Substitutions in a nanobody designed against a plasmid stabilization protein

The starting design is a nanobody of 124 residues, modelled against a plasmid stabilization protein from Candidatus Uhrbacteria. All structures and outcomes described here are computational predictions, and none has been checked in the laboratory.

Target sequence: MASRLAVAPLALRDTLAIARYIARDNPDAAVSFITALETTGHALAEMSEMGRRLAFQHPALHNVRHMRVSRAFSAYLIFYRPVHKGVEMIRVLHGARDFPSLFKTER

Starting design: QVKLEESGGGLVQAGGSLRLSCAASERISNPLTMAWFRQAPGAEREFVAVIFWSGGSTYYADSVKGRFTISRDNAKVTVYLQMNNLKREDTAVYFCAVFSLSYEGGYYTFSFYWGQGTQVTVSS

Computed backbone of the complex, before any changes:
């Protein structure tokens, strides 16, 4: 049975926004980002405990982990949670962003 | 299983034009981006062009800017590459790729599809 990589709506929105941002100056890199993201996501689906736990506590974000996107895109983090038979990708964010503030605005 | 089929390749003289097409064997319900790549013998596959499905934004490799145009058919998940003023260095197998969102087993996931390629040969 294949491991599952679920993509939440905000993670899809994040992915497309990043890809468009990169494409303005380097369209080859934008396509490479998409493939690196997919590759990293499938690796997480196979080994969901590979990423690090979040440093802050929030009841809605329990069991959320993060992992850097592979290859040249390690500035970007995949935020995900383990689920039955895989993972759910919940956000994709640049590592310089203020993560606690971003998750607090979802109230 | 979804398969992509490229067509429109062939032999053309330098300075000529070709139009490549890429169509899916089954409807892809949520395309996100579509791209063309090419690979010359003994070389790595290189990026040619990409179109973002929503909004229709297009981007090109520097080597083809002004000569190649990527476009799409909104009614079908079909992408085209119009290649003008072809040069000998454009000789390659051209592949299309589609990045999409698929719904399976009660959840959405990413899917990436590659075509088998179509040969373009530019002669002097």
């Amino acid at each position: 049975m294949a491991s599952r990589l679920a993509v939440a709506p905000l993670a899809l929105r994040d992915t497309l926004a990043i890809a468009r941002y990169i494409a303005r100056d380097n369209p080859d890199a934008a396509v490479s980002f998409i493939t690196a993201l997919e590759t990293t996501g499938h690796a997480l689906a196979e080994m969901s405990e590979m990423g690090r736990r979040l440093a802050f506590q929030h009841p809605a974000l329990h069991n959320v982990r993060h992992m850097r996107v592979s290859r040249a895109f390690s500035a970007y983090l995949i935020f995900y949670r383990p689920v039955h038979k895989g993972v759910e990708m919940i956000r994709v964010l640049h590592g310089a962003r203020d993560f606690p503030s971003l998750f607090k605005t979802e109230r | 299983q979804v398969k992509l089929e490229e067509s429109g390749g062939g032999l053309v003289q330098a300075g000529g034009s070709l139009r490549l097409s890429c169509a899916a064997s089954e409807r892809i319900s949520n395309p996100l981006t579509m791209a063309w790549f090419r690979q010359a013998p003994g070389a790595e596959r290189e990026f040619v062009a990409v179109i973002f499905w929503s909004g229709g934004s297009t981007y090109y490799a520097d080597s083809v800017k002004g000569r190649f145009t990527i476009s799409r058919d909104n009614a079908k998940v079909t992408v085209y590459l119009q290649m003008n003023n072809l040069k000998r260095e454009d000789t390659a197998v051209y592949f299309c790729a589609v990045f999409s969102l698929s719904y399976e087993g009660g959840y959405y996931t990413f899917s990436f599809y590659w075509g088998q390629g179509t040969q373009v040969t530019v002669s002097s």

Residues are numbered sequentially along each chain, with no antibody numbering scheme. The nanobody covers a helical surface of the target and the edge of a neighbouring strand. Leu32 in its CDR1 loop rests on target Leu12 and Leu16. In CDR2, Phe52 lies across target Ala19, Arg20 and Ala23, and Tyr59 continues over Ala23, Arg24 and Pro27. The binder's Val50 and its framework residues Phe37 and Phe47 gather around target Val31.

The long CDR3 loop supplies the rest. Its residues Tyr107 to Thr109 run beside the target strand from Arg4 to Val7, while Phe99, Leu101, Phe110 and Phe112 cover mostly nonpolar target residues, including Val7, Leu12, Ile34 and Met89. Each step below alters the best design so far and is compared with it.

What happens with S111N, in CDR3? The variant ranks far lower, and the starting design is kept. Binder Ser111 only grazes target Glu38, yet with asparagine there the complex has no reliable predicted arrangement. So faint a contact does not explain the loss. One possibility is that the small serine suits the loop's shape between binder Phe110 and Phe112, both of which lie on the target.

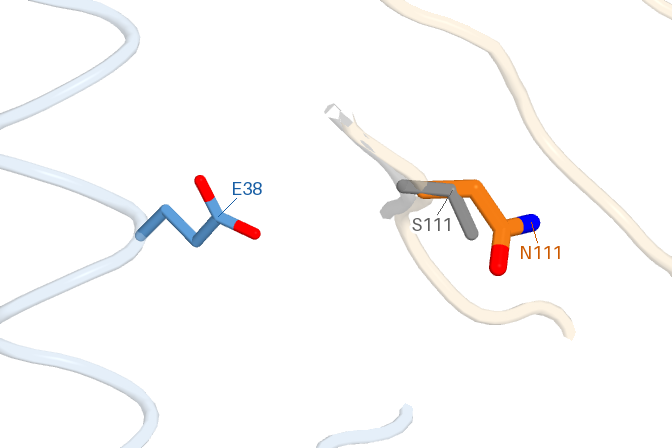
S111N beside target Glu38, with the old side chain in gray, the new one in orange and the target in blue, as in all the close-ups. Throughout, dashed lines are the polar contacts of just the one model drawn; the description keeps to bonds found in a majority of the models.

How does N30I+S54E, spanning CDR1 and CDR2, compare? It ranks higher and becomes the best design so far. Binder position 30 makes no lasting contact with the target as either asparagine or isoleucine. Glu54 keeps the backbone hydrogen bond that Ser54 makes to target Arg20. A negative charge near that arginine could be favorable, but no salt bridge appears, and neither substitution can be credited alone.

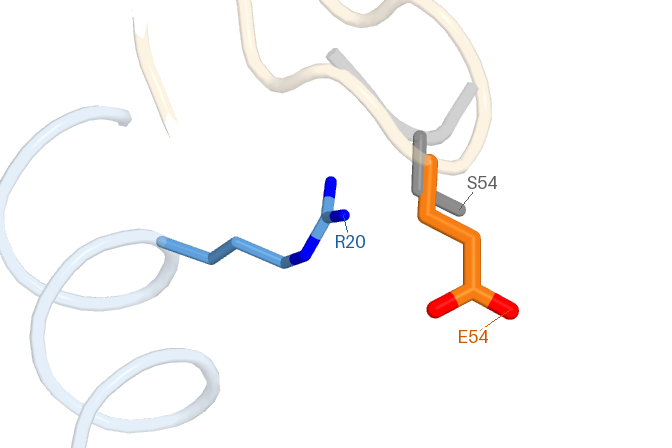
The S54E substitution with target Arg20.

What does L32F do in CDR1? This design ranks far lower and is dropped. Binder Leu32 fits against target Leu12 and Leu16, whereas the phenylalanine variant cannot be placed on the target with confidence. Both side chains are hydrophobic, so the likely difficulty is shape: a broad, rigid ring may not fit where a branched leucine does.

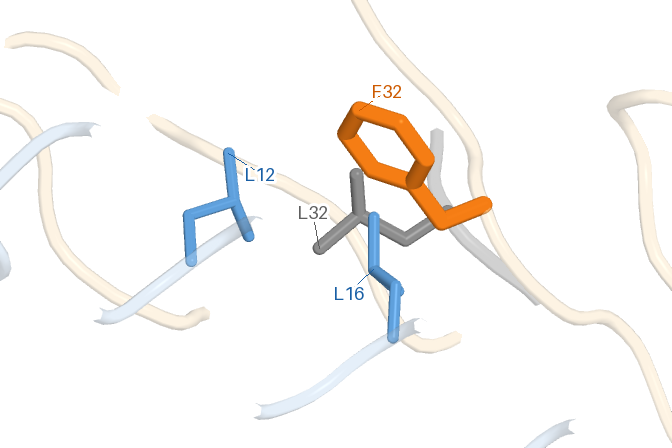
L32F next to target Leu12 and Leu16.

Where does Y108R, in CDR3, leave the design? It ranks about the same, so Tyr108 stays. The main-chain hydrogen bond between binder residue 108 and target Val7 survives. The arginine adds a hydrogen bond to the backbone of Val7 and leans on target Pro9, with no net benefit. This suggests that the position contributes chiefly through its backbone, which the substitution leaves intact.

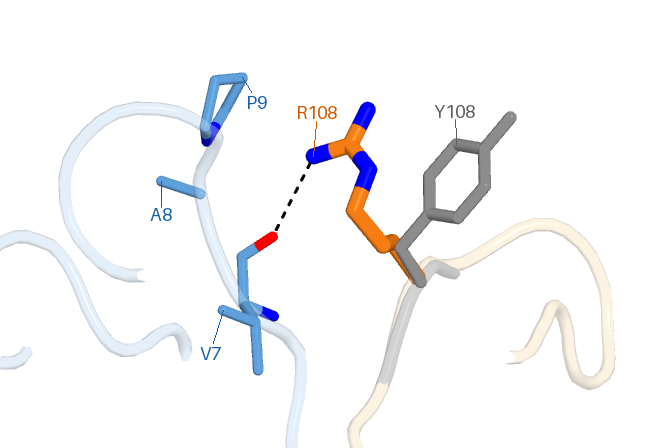
Y108R alongside target Val7, Ala8 and Pro9.

How does F52M fare in CDR2? It ranks far lower and is set aside. Binder Phe52 spans target Ala19, Arg20 and Ala23, but methionine reaches only Ala19. Nearby, binder Glu54 loses its backbone hydrogen bond to Arg20, and a contact gained between binder Leu101 and target Leu12 does not compensate. Alanines leave a shallow surface on a helix, which a flat ring probably covers better than a thin, flexible chain.

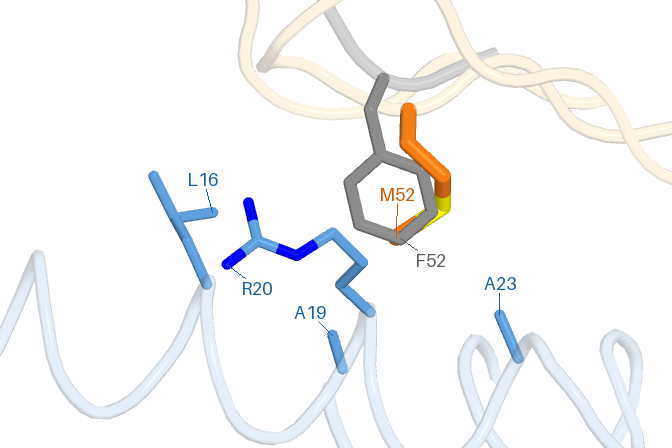
F52M with target Leu16, Ala19, Arg20 and Ala23.

What follows from F52Y+F99Y, in CDR2 and CDR3? The pair ranks far lower, leaving the best design so far unchanged. Before the change, binder Phe52 covers the patch around target Ala19 and Phe99 rests on target Ile34. Afterwards, no dependable binding mode is predicted. Each tyrosine adds a hydroxyl that needs room and a hydrogen-bonding partner, and either or both might be poorly accommodated.

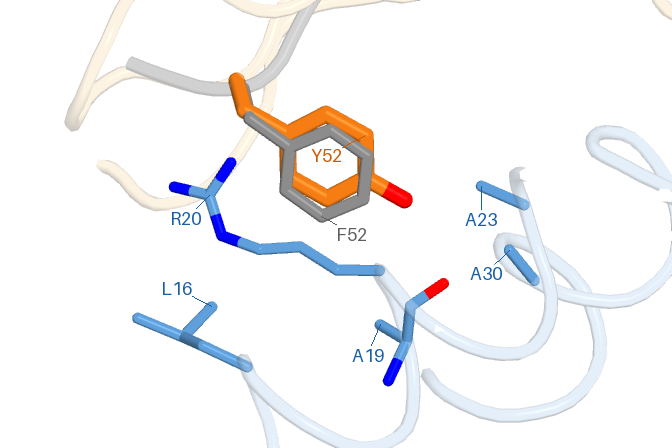
F52Y, laid onto the earlier design's pose, with target Leu16, Ala19, Arg20, Ala23 and Ala30.

What is the effect of F112Y, in CDR3? The ranking is essentially unchanged, and Phe112 is retained. Tyrosine preserves the packing on target Ile34 and Thr35 and extends to Glu38, with which it also forms a backbone hydrogen bond. Elsewhere, binder Phe99 gains target Thr15 and Tyr107 gains target Val83, while binder Tyr59 leaves target Arg24 and Thr109 loses its hydrogen bond to target Leu5. The site appears to accept either ring, perhaps because its polar rim tolerates a hydroxyl.

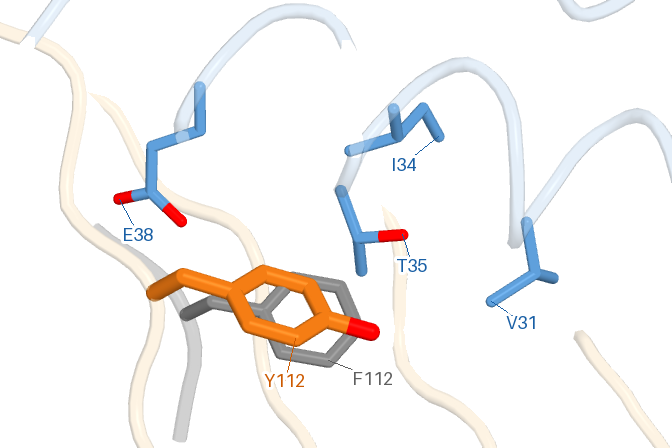
F112Y near target Val31, Ile34, Thr35 and Glu38.

What comes of S57D, in CDR2? The design ranks higher, and Asp57 is carried forward. Binder Ser57 has no persistent contact with the target, while aspartate forms a salt bridge with target Arg20. Binder Phe99 also picks up target Thr15, and Phe112 gains a backbone hydrogen bond to target Glu38. The charge pair is the most direct explanation: an unused position now complements an arginine that CDR2 already touches.

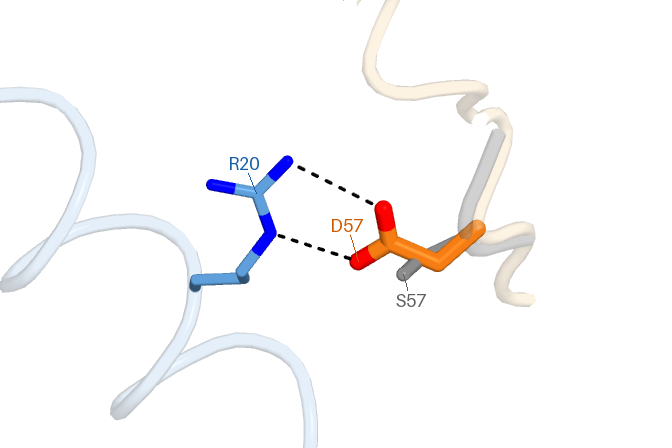
The S57D substitution with target Arg20.

How does the design respond to F99Q, in CDR3? It ranks higher, making this the best design so far. Binder Phe99 offers only nonpolar packing against target Thr15 and Ile34. Glutamine gives up Thr15 but still lies on Ile34, and its amide hydrogen bonds to target Thr35 and to the backbone of target Val31.

The neighbours adjust as well. Binder Phe110 trades target Leu12 and Thr15 for Leu37 and Glu38, Phe112 settles against Glu38, and Phe47 loses target Val31. The gain plausibly comes from satisfying polar groups that a phenyl ring can only cover, although the repacking may contribute.

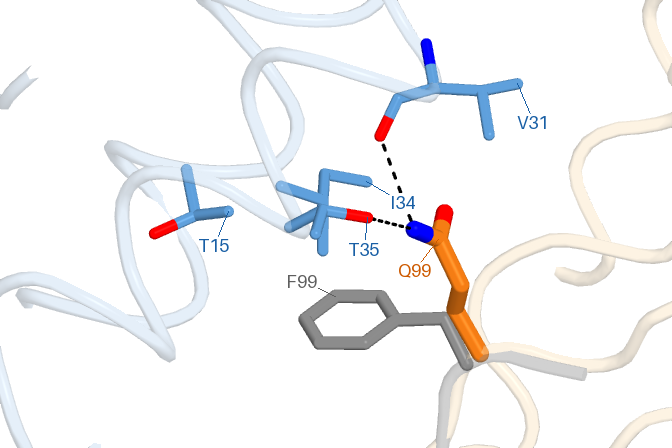
F99Q among target Thr15, Val31, Ile34 and Thr35.

What does L101G, also in CDR3, bring? It ranks lower and is not kept. Binder Leu101 sits on target Val7 and Leu12, and glycine makes no stable contact in its place. Binder Phe110 regains target Leu12 and Thr15, and Tyr108 meets target Pro9, but these shifts fall short. Removing the side chain probably leaves a hydrophobic patch poorly filled and may also loosen the loop.

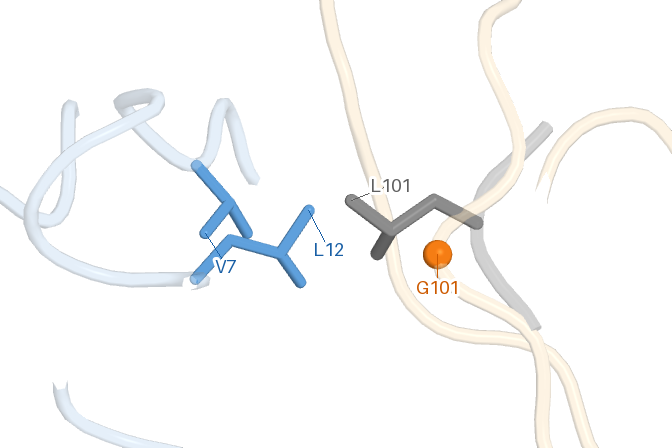
L101G with target Val7 and Leu12.

How does E54G, in CDR2, turn out? It ranks about level with the best design so far, which keeps Glu54. Glycine loses the backbone hydrogen bond to target Arg20 and only brushes that residue, but binder Trp53 forms such a bond instead and packs against target Leu16. Binder Ile30 replaces Leu32 on target Leu12, and Phe112 loses target Thr35. The glutamate therefore seems dispensable once Asp57 is present, possibly because the loop can engage Arg20 in other ways.

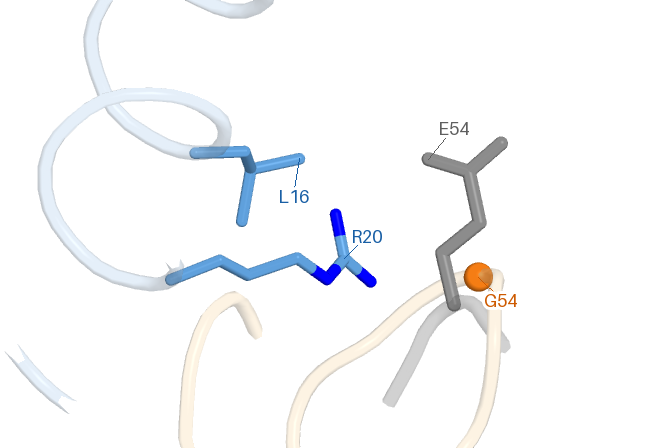
E54G beside target Leu16 and Arg20.

What happens when CDR3 carries F112L? The variant ranks far lower and is discarded. Binder Phe112 lies across target Ile34, Thr35 and Glu38. Leucine misses Ile34 and hardly reaches the other two, and binder Tyr107 also slips off target Leu5. Since tyrosine is tolerated here, the site appears to need the reach and flat face of an aromatic ring, beyond simple hydrophobicity.

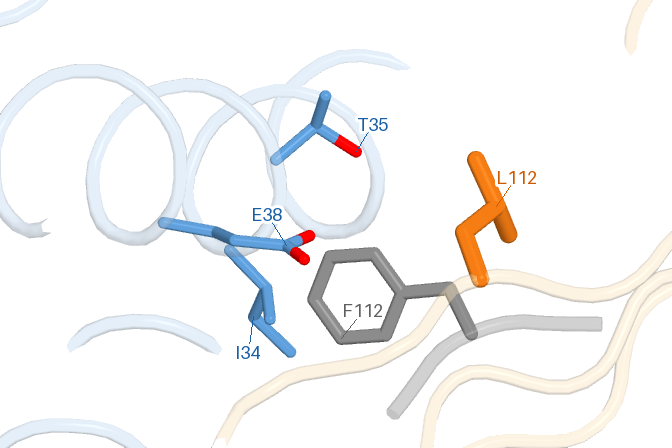
F112L against target Ile34, Thr35 and Glu38.

What results from Y107H+Y108L, at adjacent CDR3 positions? The pair ranks neither higher nor lower to any clear degree, and both tyrosines remain. Binder His107 still touches target Arg4 and Ala6, though it lacks the tyrosine's contact with Leu5. Leu108 maintains the main-chain hydrogen bond to target Val7. This fits a strand edge held largely through backbone pairing, with some freedom in the side chains.

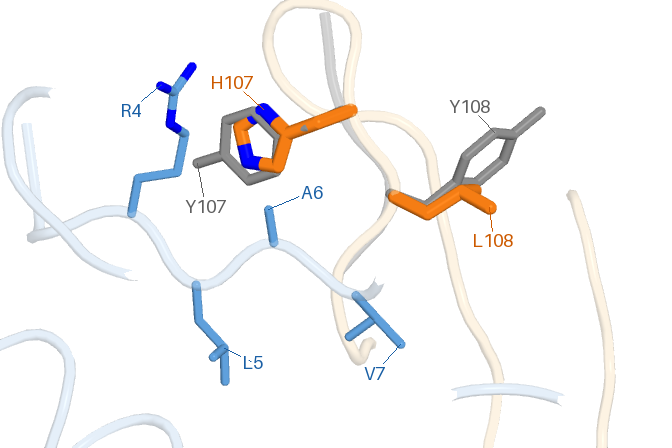
Y107H+Y108L along target Arg4, Leu5, Ala6 and Val7.

How does Q99R, in CDR3, compare? Arginine ranks lower, so Gln99 stays. It keeps the packing on target Ile34 and the hydrogen bond to Thr35, and adds a salt bridge with target Glu38, but it loses the bond to the backbone of Val31. Binder Phe47 replaces Phe37 on target Val31, while Leu101 loses target Val7 and Phe110 loses target Met89. The shorter, neutral glutamine seems to fit better, and a new salt bridge need not repay what it disturbs.

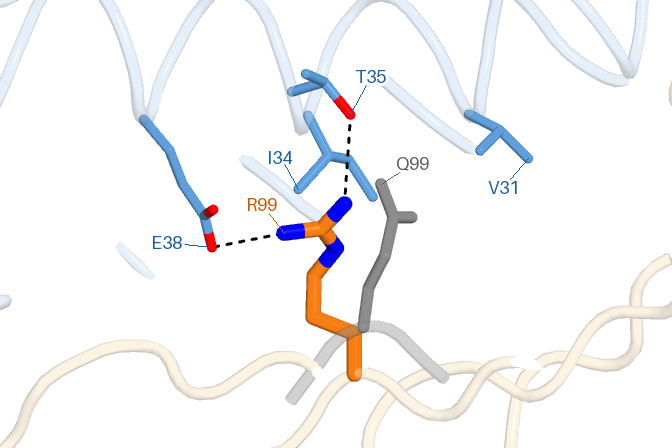
Q99R with target Val31, Ile34, Thr35 and Glu38.

What does F52S+G105D do across CDR2 and CDR3? It ranks far lower and goes no further. The model finds no trustworthy placement for this variant. Serine removes the binder ring that covers target Ala19, Arg20 and Ala23, while aspartate replaces a glycine that just skims target Arg4. Losing the ring is a plausible cause, given the result of F52M, but the aspartate could also strain CDR3, and this step cannot separate the two.

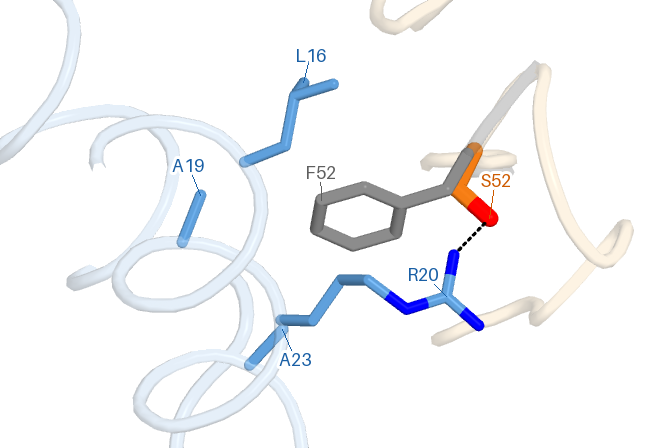
F52S with target Leu16, Ala19, Arg20 and Ala23.

Where does L101V, in CDR3, land? Its ranking is much the same, and Leu101 is kept. Valine still reaches target Leu12 but not Val7, and binder Tyr108 gains contact with target Pro9 and Leu12. Binder Tyr107 and Thr109 lose their interactions with target Leu5, and Phe110 loses target Leu37. Set beside the glycine result, this suggests that a modest hydrophobic side chain on Leu12 is sufficient.

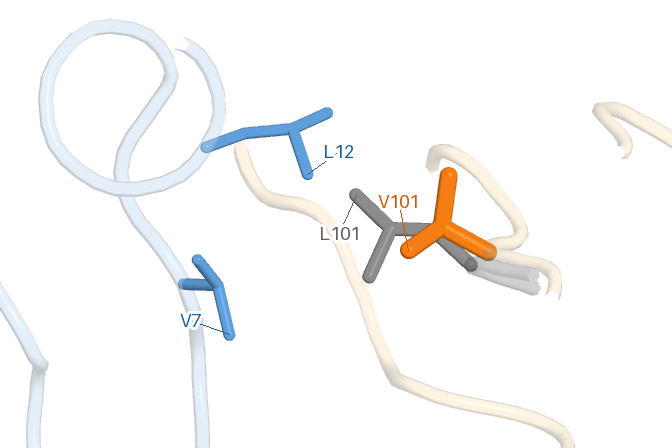
L101V next to target Val7 and Leu12.

What does Y108L do on its own in CDR3? It ranks on a par with the best design so far and is not adopted. Leucine makes the same main-chain hydrogen bond to target Val7 as tyrosine does. Aromatic, charged and aliphatic residues all perform alike at this binder position, which supports the inference that its backbone matters most.

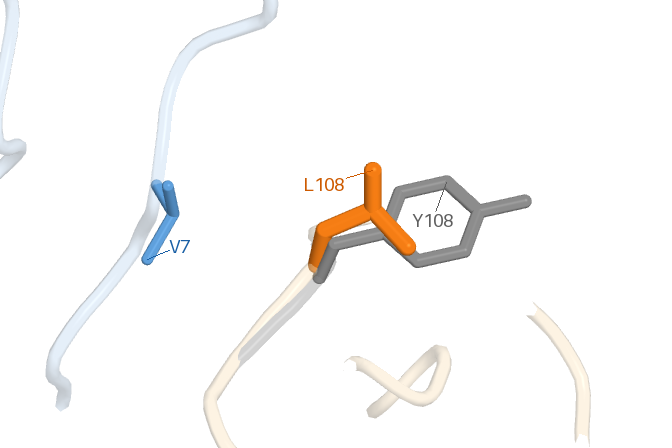
The Y108L substitution with target Val7.

The best design overall carries N30I+S54E+S57D+F99Q. It ranks far higher than the starting design, and its interface is predicted with confidence.

Final design: QVKLEESGGGLVQAGGSLRLSCAASERISIPLTMAWFRQAPGAEREFVAVIFWEGGDTYYADSVKGRFTISRDNAKVTVYLQMNNLKREDTAVYFCAVQSLSYEGGYYTFSFYWGQGTQVTVSS

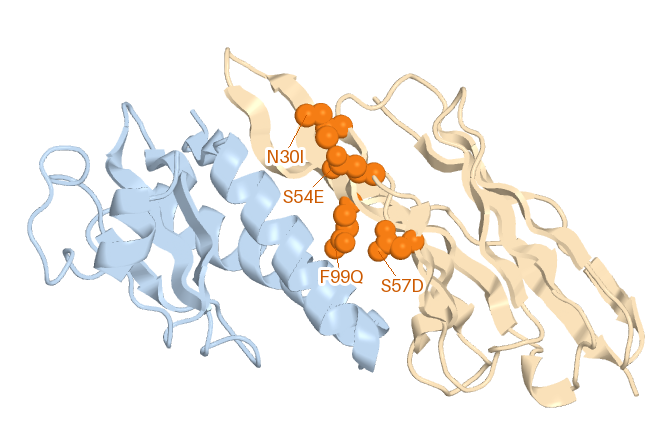
The whole final complex, with the target in pale blue, the binder in pale orange and the side chains that differ from the start as orange spheres.

For this target, the predictions favor well-fitted nonpolar packing supported by precisely placed polar groups. The binder does best with phenylalanine at 52 over target Ala19, Arg20 and Ala23, and with leucine at 32 against target Leu12 and Leu16. Position 112 needs an aromatic ring, phenylalanine or tyrosine, over target Ile34 and Thr35, and position 101 suits leucine or valine on target Leu12. The favored polar residues are aspartate at 57, paired with target Arg20, and glutamine at 99, bonded to target Thr35 and the backbone of Val31.

Binder position 108 accepts varied side chains while its backbone pairs with target Val7, and positions 54 and 107 also show some latitude. The packing from binder Phe37, Phe47, Val50, Tyr59 and Phe110 is part of the modelled interface, though no step tests those residues. The predictions argue against removing the rings at binder positions 52 and 112, or placing phenylalanine at 32, glycine at 101, arginine at 99 or asparagine at 111.